# Fitting a minibinder to the helices of DAD2

The binding site on DASH complex subunit DAD2 posed a problem of covering grease. Its helices presented a long stretch of leucine, isoleucine and aromatic side chains, bordered by charged and polar groups. A binder had to shield the nonpolar surface from water while leaving those groups either solvated or paired.

Target sequence: MDSESQLNEHRSAILFELNSILSTTRNLVCELRTLVALTDREGGKLVQSQNKALSSLDIWKQLFAAVPSEDDTPILQ

Starting minibinder, 91 residues: SFLKGVIKQLKIAVEIKKNKNLSPTQKTYVVIVIFKQINKIVKKEFANMPEELKILDKMDEDMDEDLEDIYELMDGPEELEEALAALAALQ

Predicted starting complex, target first:
């Protein structure tokens, strides 16, 4: 019981750090997209690429949430 | 775990975004290169999940197209080499 609780706390810390860095990365990609959108040159392609990057972050986040207890039932891999 | 590898790559993307010596074009290219590395890590974890792998493969194809498009916006290979050197310094 206590060992299982300690493992859950460790996993929660990793997932918390993952969510934090995903959020930070999303904000930085949005800032880059805004900067690129203000240019008058081929900015449309850069904006499209940044939009796809934001979608990739969302897709990964959804996939990570769908992984069944990955850190434990296959034992803290 | 694979999540620690993903976290490491995302932190590198944050550092690239902060780099004042790279243009927005260079930063966009390198961020996509980093995202392809993350996708590779994720695909290994989902190897037995074919519907999820189809999604990840499509993302990989889209990223390859984006890299080609962005390279066309660069002033020759020196601009790309500079961006890739900055990435290599963080790996």
């Amino acid at each position: 019981m206590d060992s299982e609780s300690q493992l859950n706390e460790h996993r929660s810390a990793i997932l918390f750090e993952l969510n934090s860095i995903l959020s930070t990365t999303r904000n930085l990609v949005c800032e880059l997209r805004t900067l690129v959108a203000l240019t008058d040159r081929e900015g449309g392609k850069l904006v499209q690429s940044q939009n796809k990057a934001l979608s990739s972050l969302d897709i990964w986040k959804q996939l990570f949430a769908a992984v069944p207890s990955e850190d434990d039932t296959p034992i803290l891999q | 775990s694979f999540l620690k590898g993903v976290i490491k790559q995302l932190k590198i993307a944050v550092e690239i975004k902060k780099n004042k010596n790279l243009s927005p074009t260079q930063k966009t290219y390198v961020v996509i290169v980093i995202f392809k590395q993350i996708n590779k890590i994720v695909k290994k974890e989902f190897a037995n999940m074919p519907e999820e792998l189809k999604i990840l493969d499509k993302m990989d194809e889209d990223m390859d197209e984006d890299l080609e498009d962005i390279y066309e916006l660069m002033d020759g290979p020196e601009e790309l080499e500079e961006a890739l050197a900055a990435l290599a310094a963080l790996q």

Nothing was measured in the laboratory: all structures and effects on binding were computed predictions.

In the starting complex, binder helix 1 ran along the target from Ile14 to Leu32, helix 2 lay against the target's Trp60 and Phe64, and helix 3 followed the target from Glu42 to Leu63. Each step introduced mutations into the template, meaning the best binder design up to that point.

## Step 1. p.Leu56Gln and p.Ile70Leu

Benchmarked against the template, the variant with p.Leu56Gln and p.Ile70Leu ranked about equally for predicted binding, and the template stayed. In binder helix 3, Leu56 had rested on the target's Leu63, whereas glutamine only grazed target Ile59 and Trp60. Leucine at position 70 met target Leu46, as isoleucine had. The contact made by binder Leu56 therefore seemed dispensable in this combination.

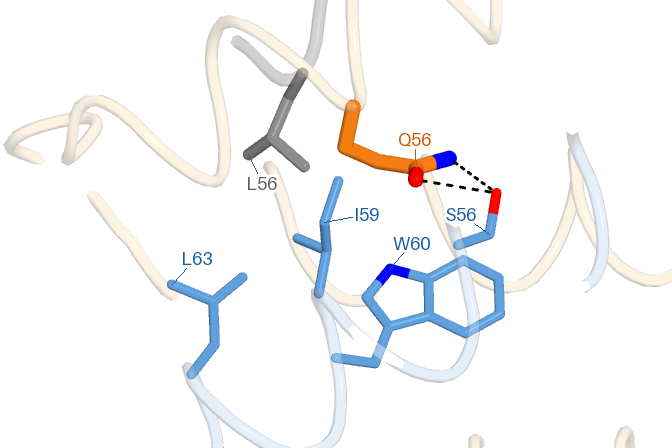
The p.Leu56Gln site, with the old side chain in gray, the new one in orange, and target Ser56, Ile59, Trp60 and Leu63 in blue. In every panel, a dashed line is a polar contact in that particular model; the description keeps to bonds found in a majority of the models.

## Step 2. p.Ile7Tyr

The p.Ile7Tyr variant was predicted to bind the target worse and was dropped. Ile7 of binder helix 1 had nestled among target Glu17, Leu18 and Ile21. The variant could not be placed reliably, so its contacts were unknown, but a large phenolic ring plausibly fitted poorly in a space that suited a compact aliphatic group.

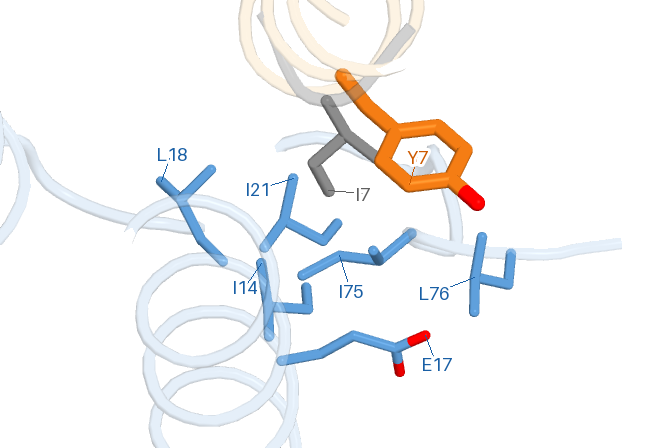
The p.Ile7Tyr site with target residues including Ile14, Glu17, Leu18 and Ile21.

## Step 3. p.Ile38Arg and p.Met59Gln

For p.Ile38Arg with p.Met59Gln, the predicted outcome was a large loss of affinity, and neither was kept. Binder Ile38 in helix 2 and Met59 in helix 3 had both touched target Trp60, with the methionine also reaching target Ser56 and Ile59. No dependable complex emerged. Surrounding the indole with charged and polar groups probably carried a desolvation cost, although the two effects could not be separated.

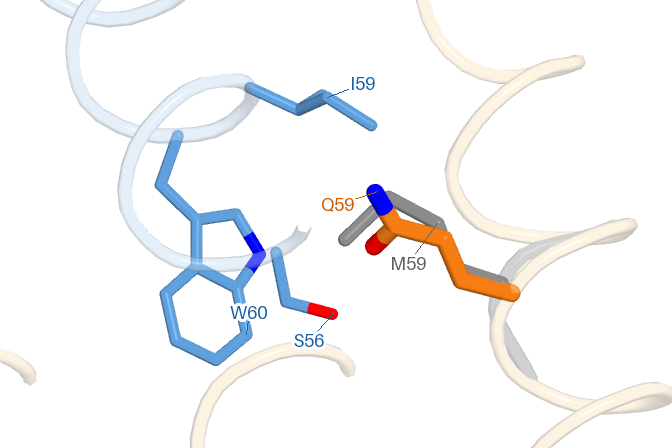
The p.Met59Gln site, overlaid on the template's pose, beside target Ser56, Ile59 and Trp60.

## Step 4. p.Val6Ala, p.Val14Ala and p.Asp66Gly

Compared with the template, the variant carrying p.Val6Ala, p.Val14Ala and p.Asp66Gly ranked lower for predicted binding and was set aside. In helix 1, position 6 lost its hold on target Phe64, and position 14, formerly against target Thr24 and Leu28, merely brushed the latter. In helix 3, glycine made a backbone hydrogen bond to target Ser49 but gave up the aspartate's salt bridge to target Lys52. All three side chains had shrunk, and new contacts elsewhere apparently did not compensate.

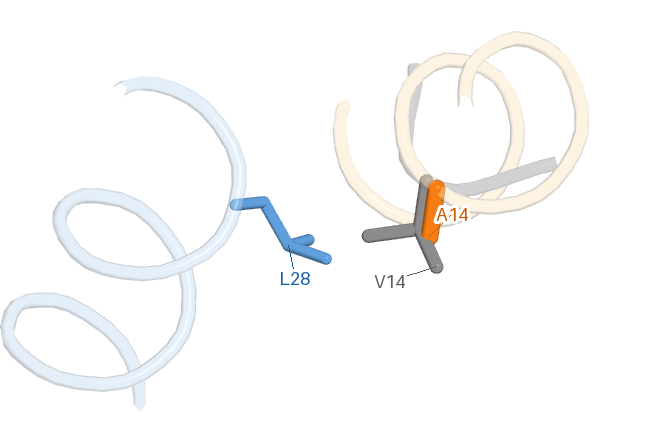
The p.Val14Ala site near target Leu28, with the old binder laid onto the new pose.

## Step 5. p.Ile7Trp and p.Val42Asn

With p.Ile7Trp and p.Val42Asn, the design was expected to bind worse, so the template stood. Binder Ile7 had lain against target Glu17, Leu18 and Ile21, and Val42 in binder helix 2 against target Trp60 and Phe64. The new arrangement was uncertain. Excess bulk at position 7 would agree with step 2, but an amide facing two aromatic rings could also have been responsible.

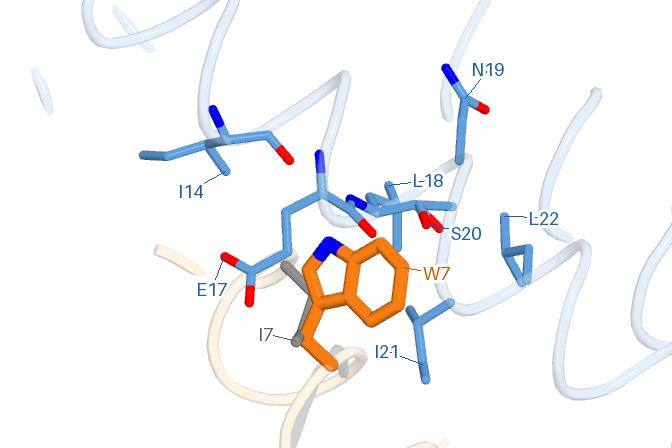
The p.Ile7Trp site, overlaid on the template's pose, with target residues including Ile14, Glu17, Leu18 and Ile21.

## Step 6. p.Asn39Arg

The computed result of p.Asn39Arg was a large loss of affinity, and it was discarded. Asn39 in binder helix 2 had both leaned on target Trp60 and hydrogen-bonded to it. Arginine gave no trustworthy binding geometry. This single mutation suggested that a short, neutral amide suited the tryptophan's surroundings much better than a long cation did.

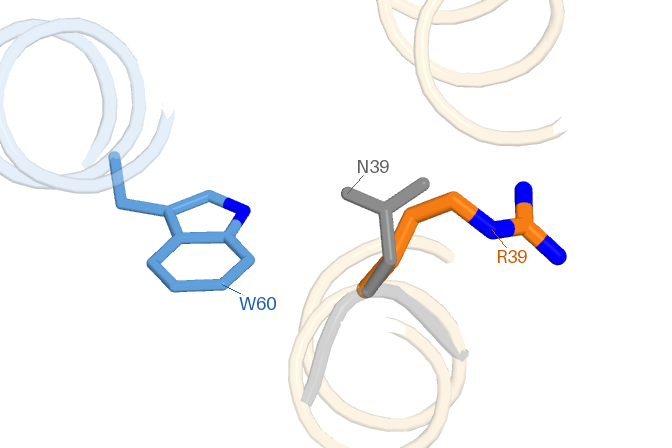
The p.Asn39Arg site, overlaid on the template's pose, next to target Trp60.

## Step 7. p.Lys11Arg and p.Glu52Tyr

Benchmarked against the template, the variant with p.Lys11Arg and p.Glu52Tyr ranked far higher for predicted binding and became the new template. Arginine in helix 1 preserved the lysine's salt bridge to target Glu17 and its contact with target Ile21. Tyrosine in helix 3 met target Leu63, as glutamate had. These unchanged partners did not explain the gain. Guanidinium can pair with a carboxylate through two hydrogen bonds, and an aromatic ring may cover leucine better than an acid does, but neither mutation was tested alone.

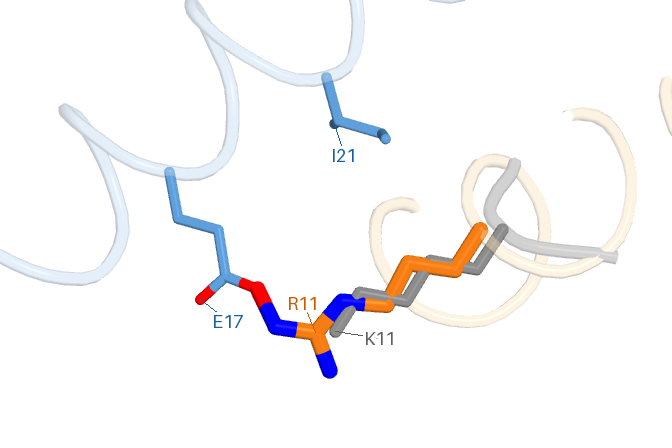
The p.Lys11Arg site with target Glu17 and Ile21.

## Step 8. p.Pro24Leu

The p.Pro24Leu variant was modelled as binding worse and was not retained. Pro24 in binder helix 2 had touched target Leu35, and leucine reached both that residue and target Val36. The wider contact did not account for the decline; proline's rigidity may have helped to set the local backbone.

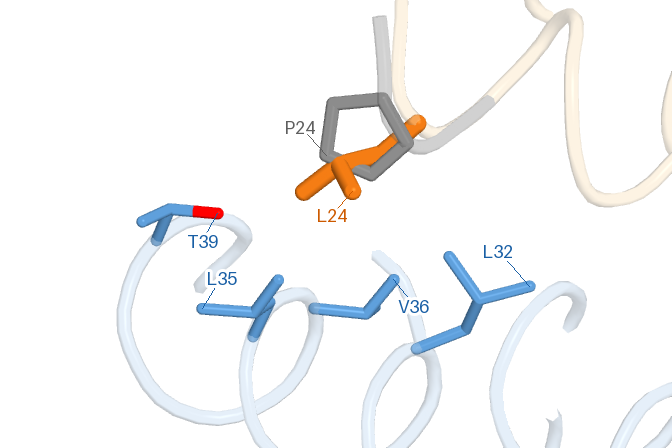
The p.Pro24Leu site with target Leu32, Leu35, Val36 and Thr39.

## Step 9. p.Phe35Val and p.Leu56Tyr

For p.Phe35Val with p.Leu56Tyr, the prediction was a steep fall in affinity, leaving the template unchanged. Phe35 in binder helix 2 had spanned target Thr25, Ala53, Leu57 and Trp60, while binder Leu56 had adjoined target Leu63. The variant found no convincing placement. Valine probably left a cavity where the ring had been, though the tyrosine may have contributed.

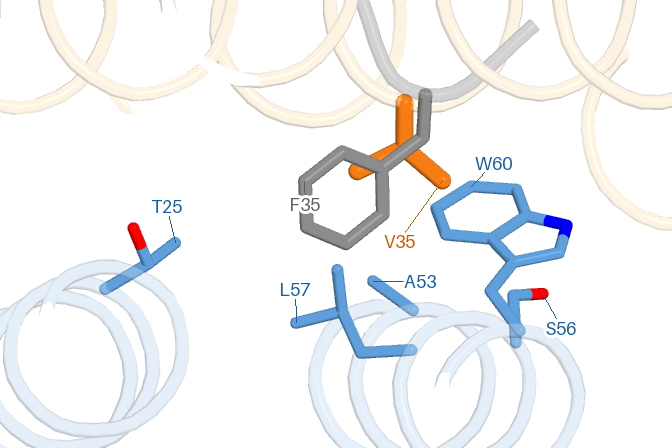
The p.Phe35Val site among target Thr25, Ala53, Ser56, Leu57 and Trp60.

## Step 10. p.Leu10Val

Set against the template, the p.Leu10Val variant ranked far lower for predicted binding and was dropped. Leu10 in binder helix 1 had reached target Ile21, Leu22 and Thr25, of which valine kept only Ile21. Nearby contacts also shifted: target Phe64 lost binder Leu3 and Val6 and gained binder Glu45 and Phe46. Valine is shorter and less favorable in a helix, and being hydrophobic was apparently not enough.

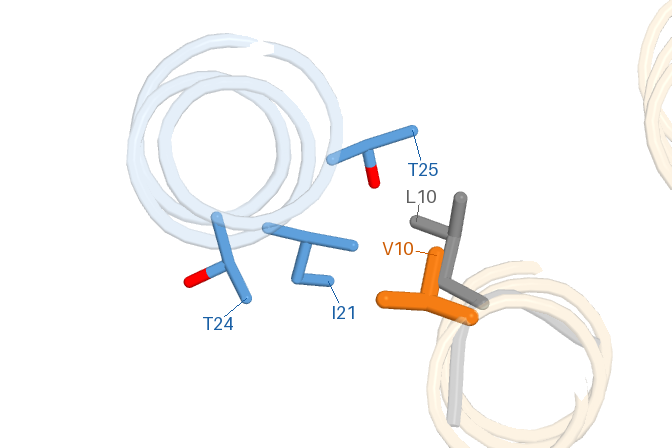
The p.Leu10Val site with target Ile21, Thr24 and Thr25, the old binder laid onto the new pose.

## Step 11. p.Lys4Glu, p.Met49Arg and p.Leu90Ala

The variant combining p.Lys4Glu, p.Met49Arg and p.Leu90Ala was predicted to bind better, and all three mutations entered the template. Position 4 in helix 1 touched target Ile14 before and after. Neither position 49, in a loop, nor position 90, in helix 4, engaged the target consistently in either design, and binder Val14 lost contact with target Thr24. The contacts left the improvement unexplained; altered charge distribution or binder stability were possibilities.

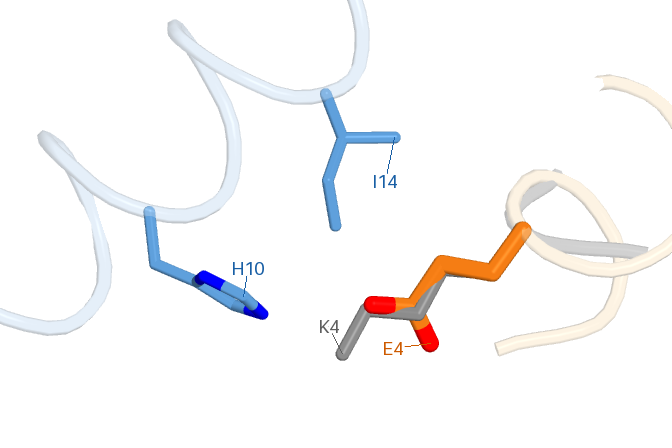
The p.Lys4Glu site with target His10 and Ile14.

## Step 12. p.Leu3Ala and p.Leu10Met

The predicted outcome of p.Leu3Ala with p.Leu10Met was a large loss of affinity, and both were discarded. Leu3 in binder helix 1 had linked target Ile14, Leu18 and Phe64, whereas alanine reached only Leu18. Methionine kept the partners of binder Leu10 and added target Trp60, but several contacts elsewhere disappeared. Lost packing at position 3, a poorer shape at position 10, or both could have been the cause.

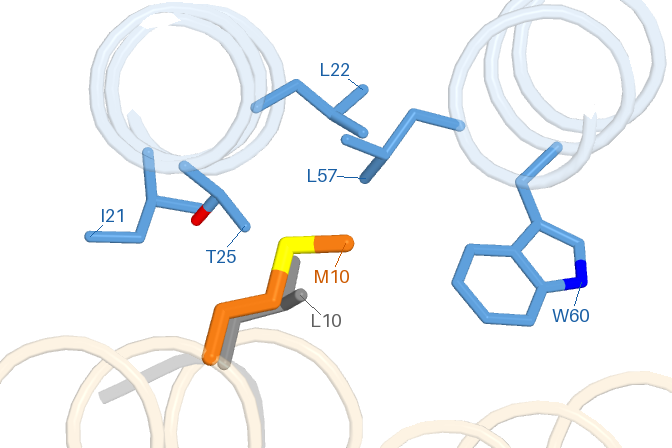
The p.Leu10Met site with target Ile21, Leu22, Thr25, Leu57 and Trp60.

## Step 13. p.Glu4Asn

Relative to the template, the p.Glu4Asn variant ranked lower for computed binding, so glutamate stayed. Binder Glu4 had lain against target Ile14, which asparagine scarcely reached. Glutamate and the original lysine both have longer aliphatic stems and favor helices more than asparagine does, and either property may have mattered, as may the lost charge.

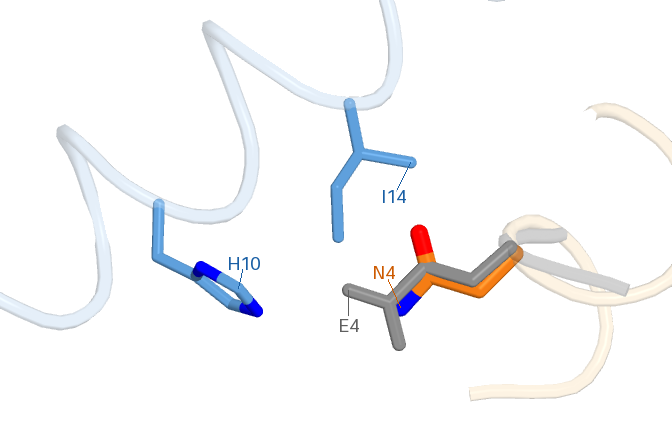
The p.Glu4Asn site with target His10 and Ile14.

## Step 14. p.Arg11Lys, p.Arg49Phe and p.Leu56Phe

With p.Arg11Lys, p.Arg49Phe and p.Leu56Phe, the design was expected to bind worse and was not kept. Binder Lys11 still paired with target Glu17, loop position 49 still had no stable partner, and binder Phe56 took over the contact with target Leu63. Meanwhile, target Trp60 gained contact with binder Met63 but lost its hydrogen bond to binder Asn39. That loss may have mattered, and the result was compatible with a preference for arginine at position 11 without establishing one.

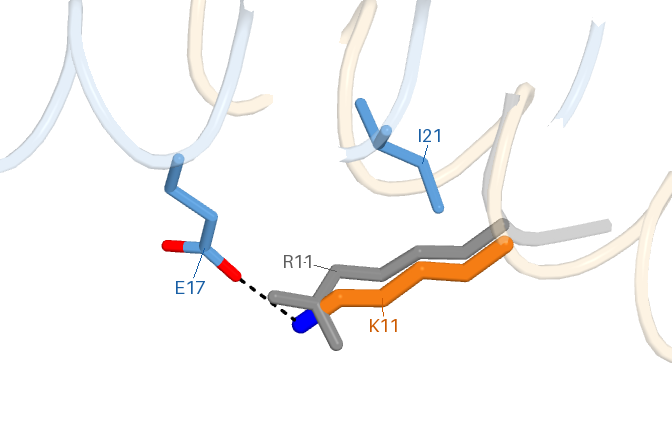
The p.Arg11Lys site with target Glu17 and Ile21.

## Step 15. p.Val6Thr and p.Met63Leu

For p.Val6Thr with p.Met63Leu, modelled affinity fell sharply, and the template stood. Binder Val6 had sat against target Phe64, while Met63 in binder helix 3 had only skimmed target Ser56 and Trp60. The new contacts could not be assigned with confidence. Threonine replaces a valine methyl with a hydroxyl, plausibly costly beside a phenyl ring, but an effect of the branched leucine could not be excluded.

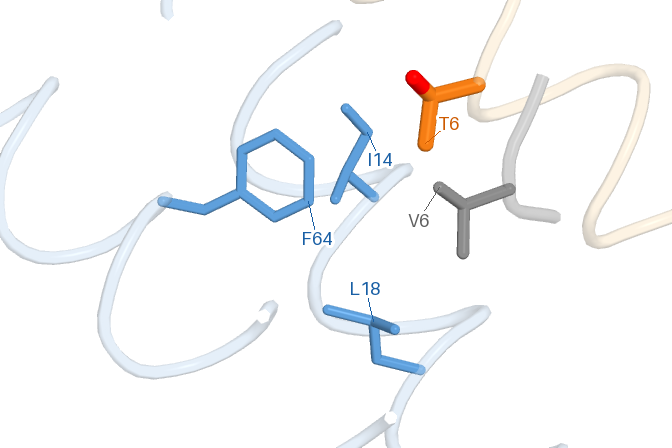
The p.Val6Thr site with target Ile14, Leu18 and Phe64.

## Step 16. p.Lys17Leu

Benchmarked against the template, the p.Lys17Leu variant ranked higher for predicted binding and replaced it. Lys17 in binder helix 1 had touched target Leu28 and Leu32 and formed a salt bridge with target Glu31. Leucine instead settled against target Leu28 and Val29. In addition, binder Ile7 gained target Ile14, and binder Val14 gained target Ile21 and Thr24. Closer nonpolar packing along the helix apparently outweighed the lost ion pair.

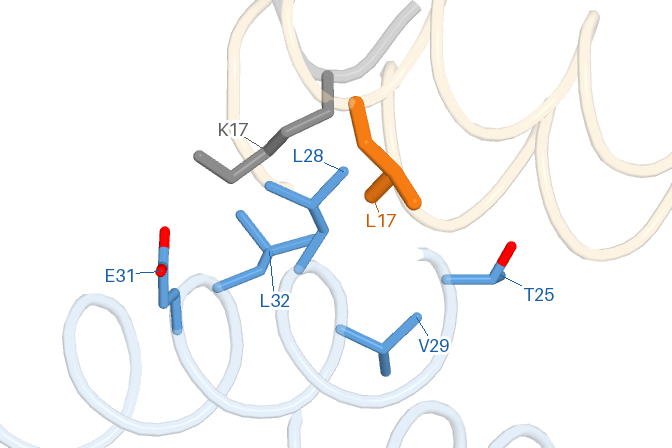
The p.Lys17Leu site with target Thr25, Leu28, Val29, Glu31 and Leu32.

## Step 17. p.Leu3Glu and p.Lys18Val

The variant with p.Leu3Glu and p.Lys18Val was predicted to bind about as well as the template and was not adopted. Glutamate at position 3 lost target Phe64 but kept target Ile14 and Leu18, added target Leu15, and formed a salt bridge with the target's Arg11. Further along helix 1, valine touched target Leu28 as lysine had, while binder Val14 lost target Ile21 and Thr24. The gains and losses may have cancelled.

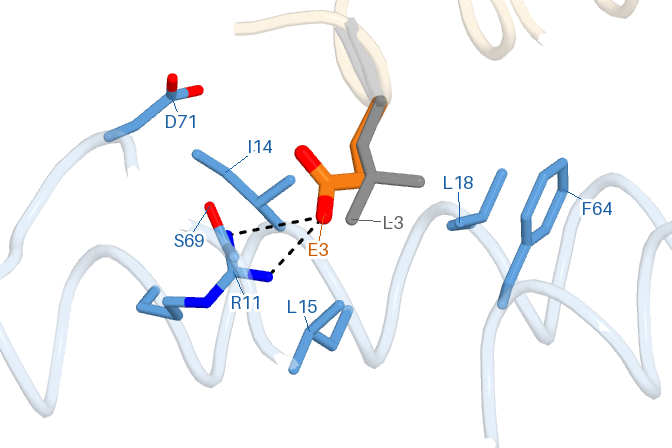
The p.Leu3Glu site with target residues including Arg11, Ile14, Leu15, Leu18 and Phe64.

## The resulting design

The best design came from step 16 and ranked far above the start for predicted binding, with a confidently modelled interface. It carried p.Lys4Glu, p.Lys11Arg, p.Lys17Leu, p.Met49Arg, p.Glu52Tyr and p.Leu90Ala.

Final sequence: SFLEGVIKQLRIAVEILKNKNLSPTQKTYVVIVIFKQINKIVKKEFANRPEYLKILDKMDEDMDEDLEDIYELMDGPEELEEALAALAAAQ

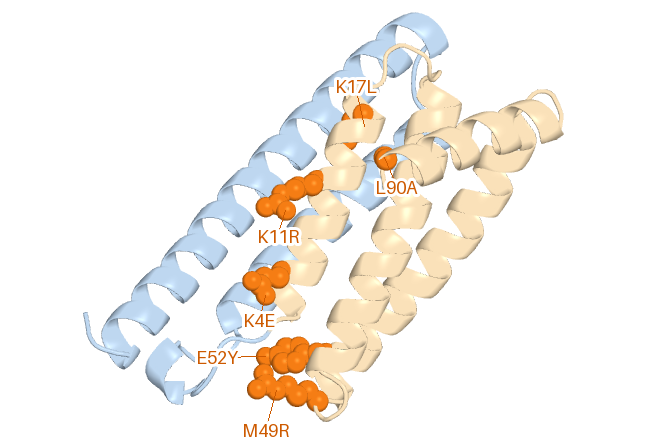
The whole final complex, with the target in pale blue, the binder in pale orange, and side chains that differ from the start as orange spheres.

## What DAD2 wanted from a binder

Along binder helix 1, the predictions favored well-fitted aliphatic side chains facing the target's stripe from Ile14 to Val29. Single mutations supported isoleucine over tyrosine at position 7, leucine over valine at 10, and leucine over lysine at 17. Elsewhere on the binder, they supported glutamate at 4, proline at 24, and the small amide of Asn39 beside target Trp60.

Combined mutations gave less specific evidence. They favored keeping binder Val6, Phe35, Ile38, Val42 and Met59 as a nonpolar shell around target Trp60 and Phe64. The largest predicted gain came jointly from binder Arg11, facing target Glu17, and binder Tyr52, facing target Leu63. Positions 3 and 56 each tolerated a polar residue in one combination.

The predictions argued against aromatic bulk at position 7, shortened side chains in the hydrophobic center, and new charges beside target Trp60. They favored close fit over simply adding a contact or preserving every salt bridge.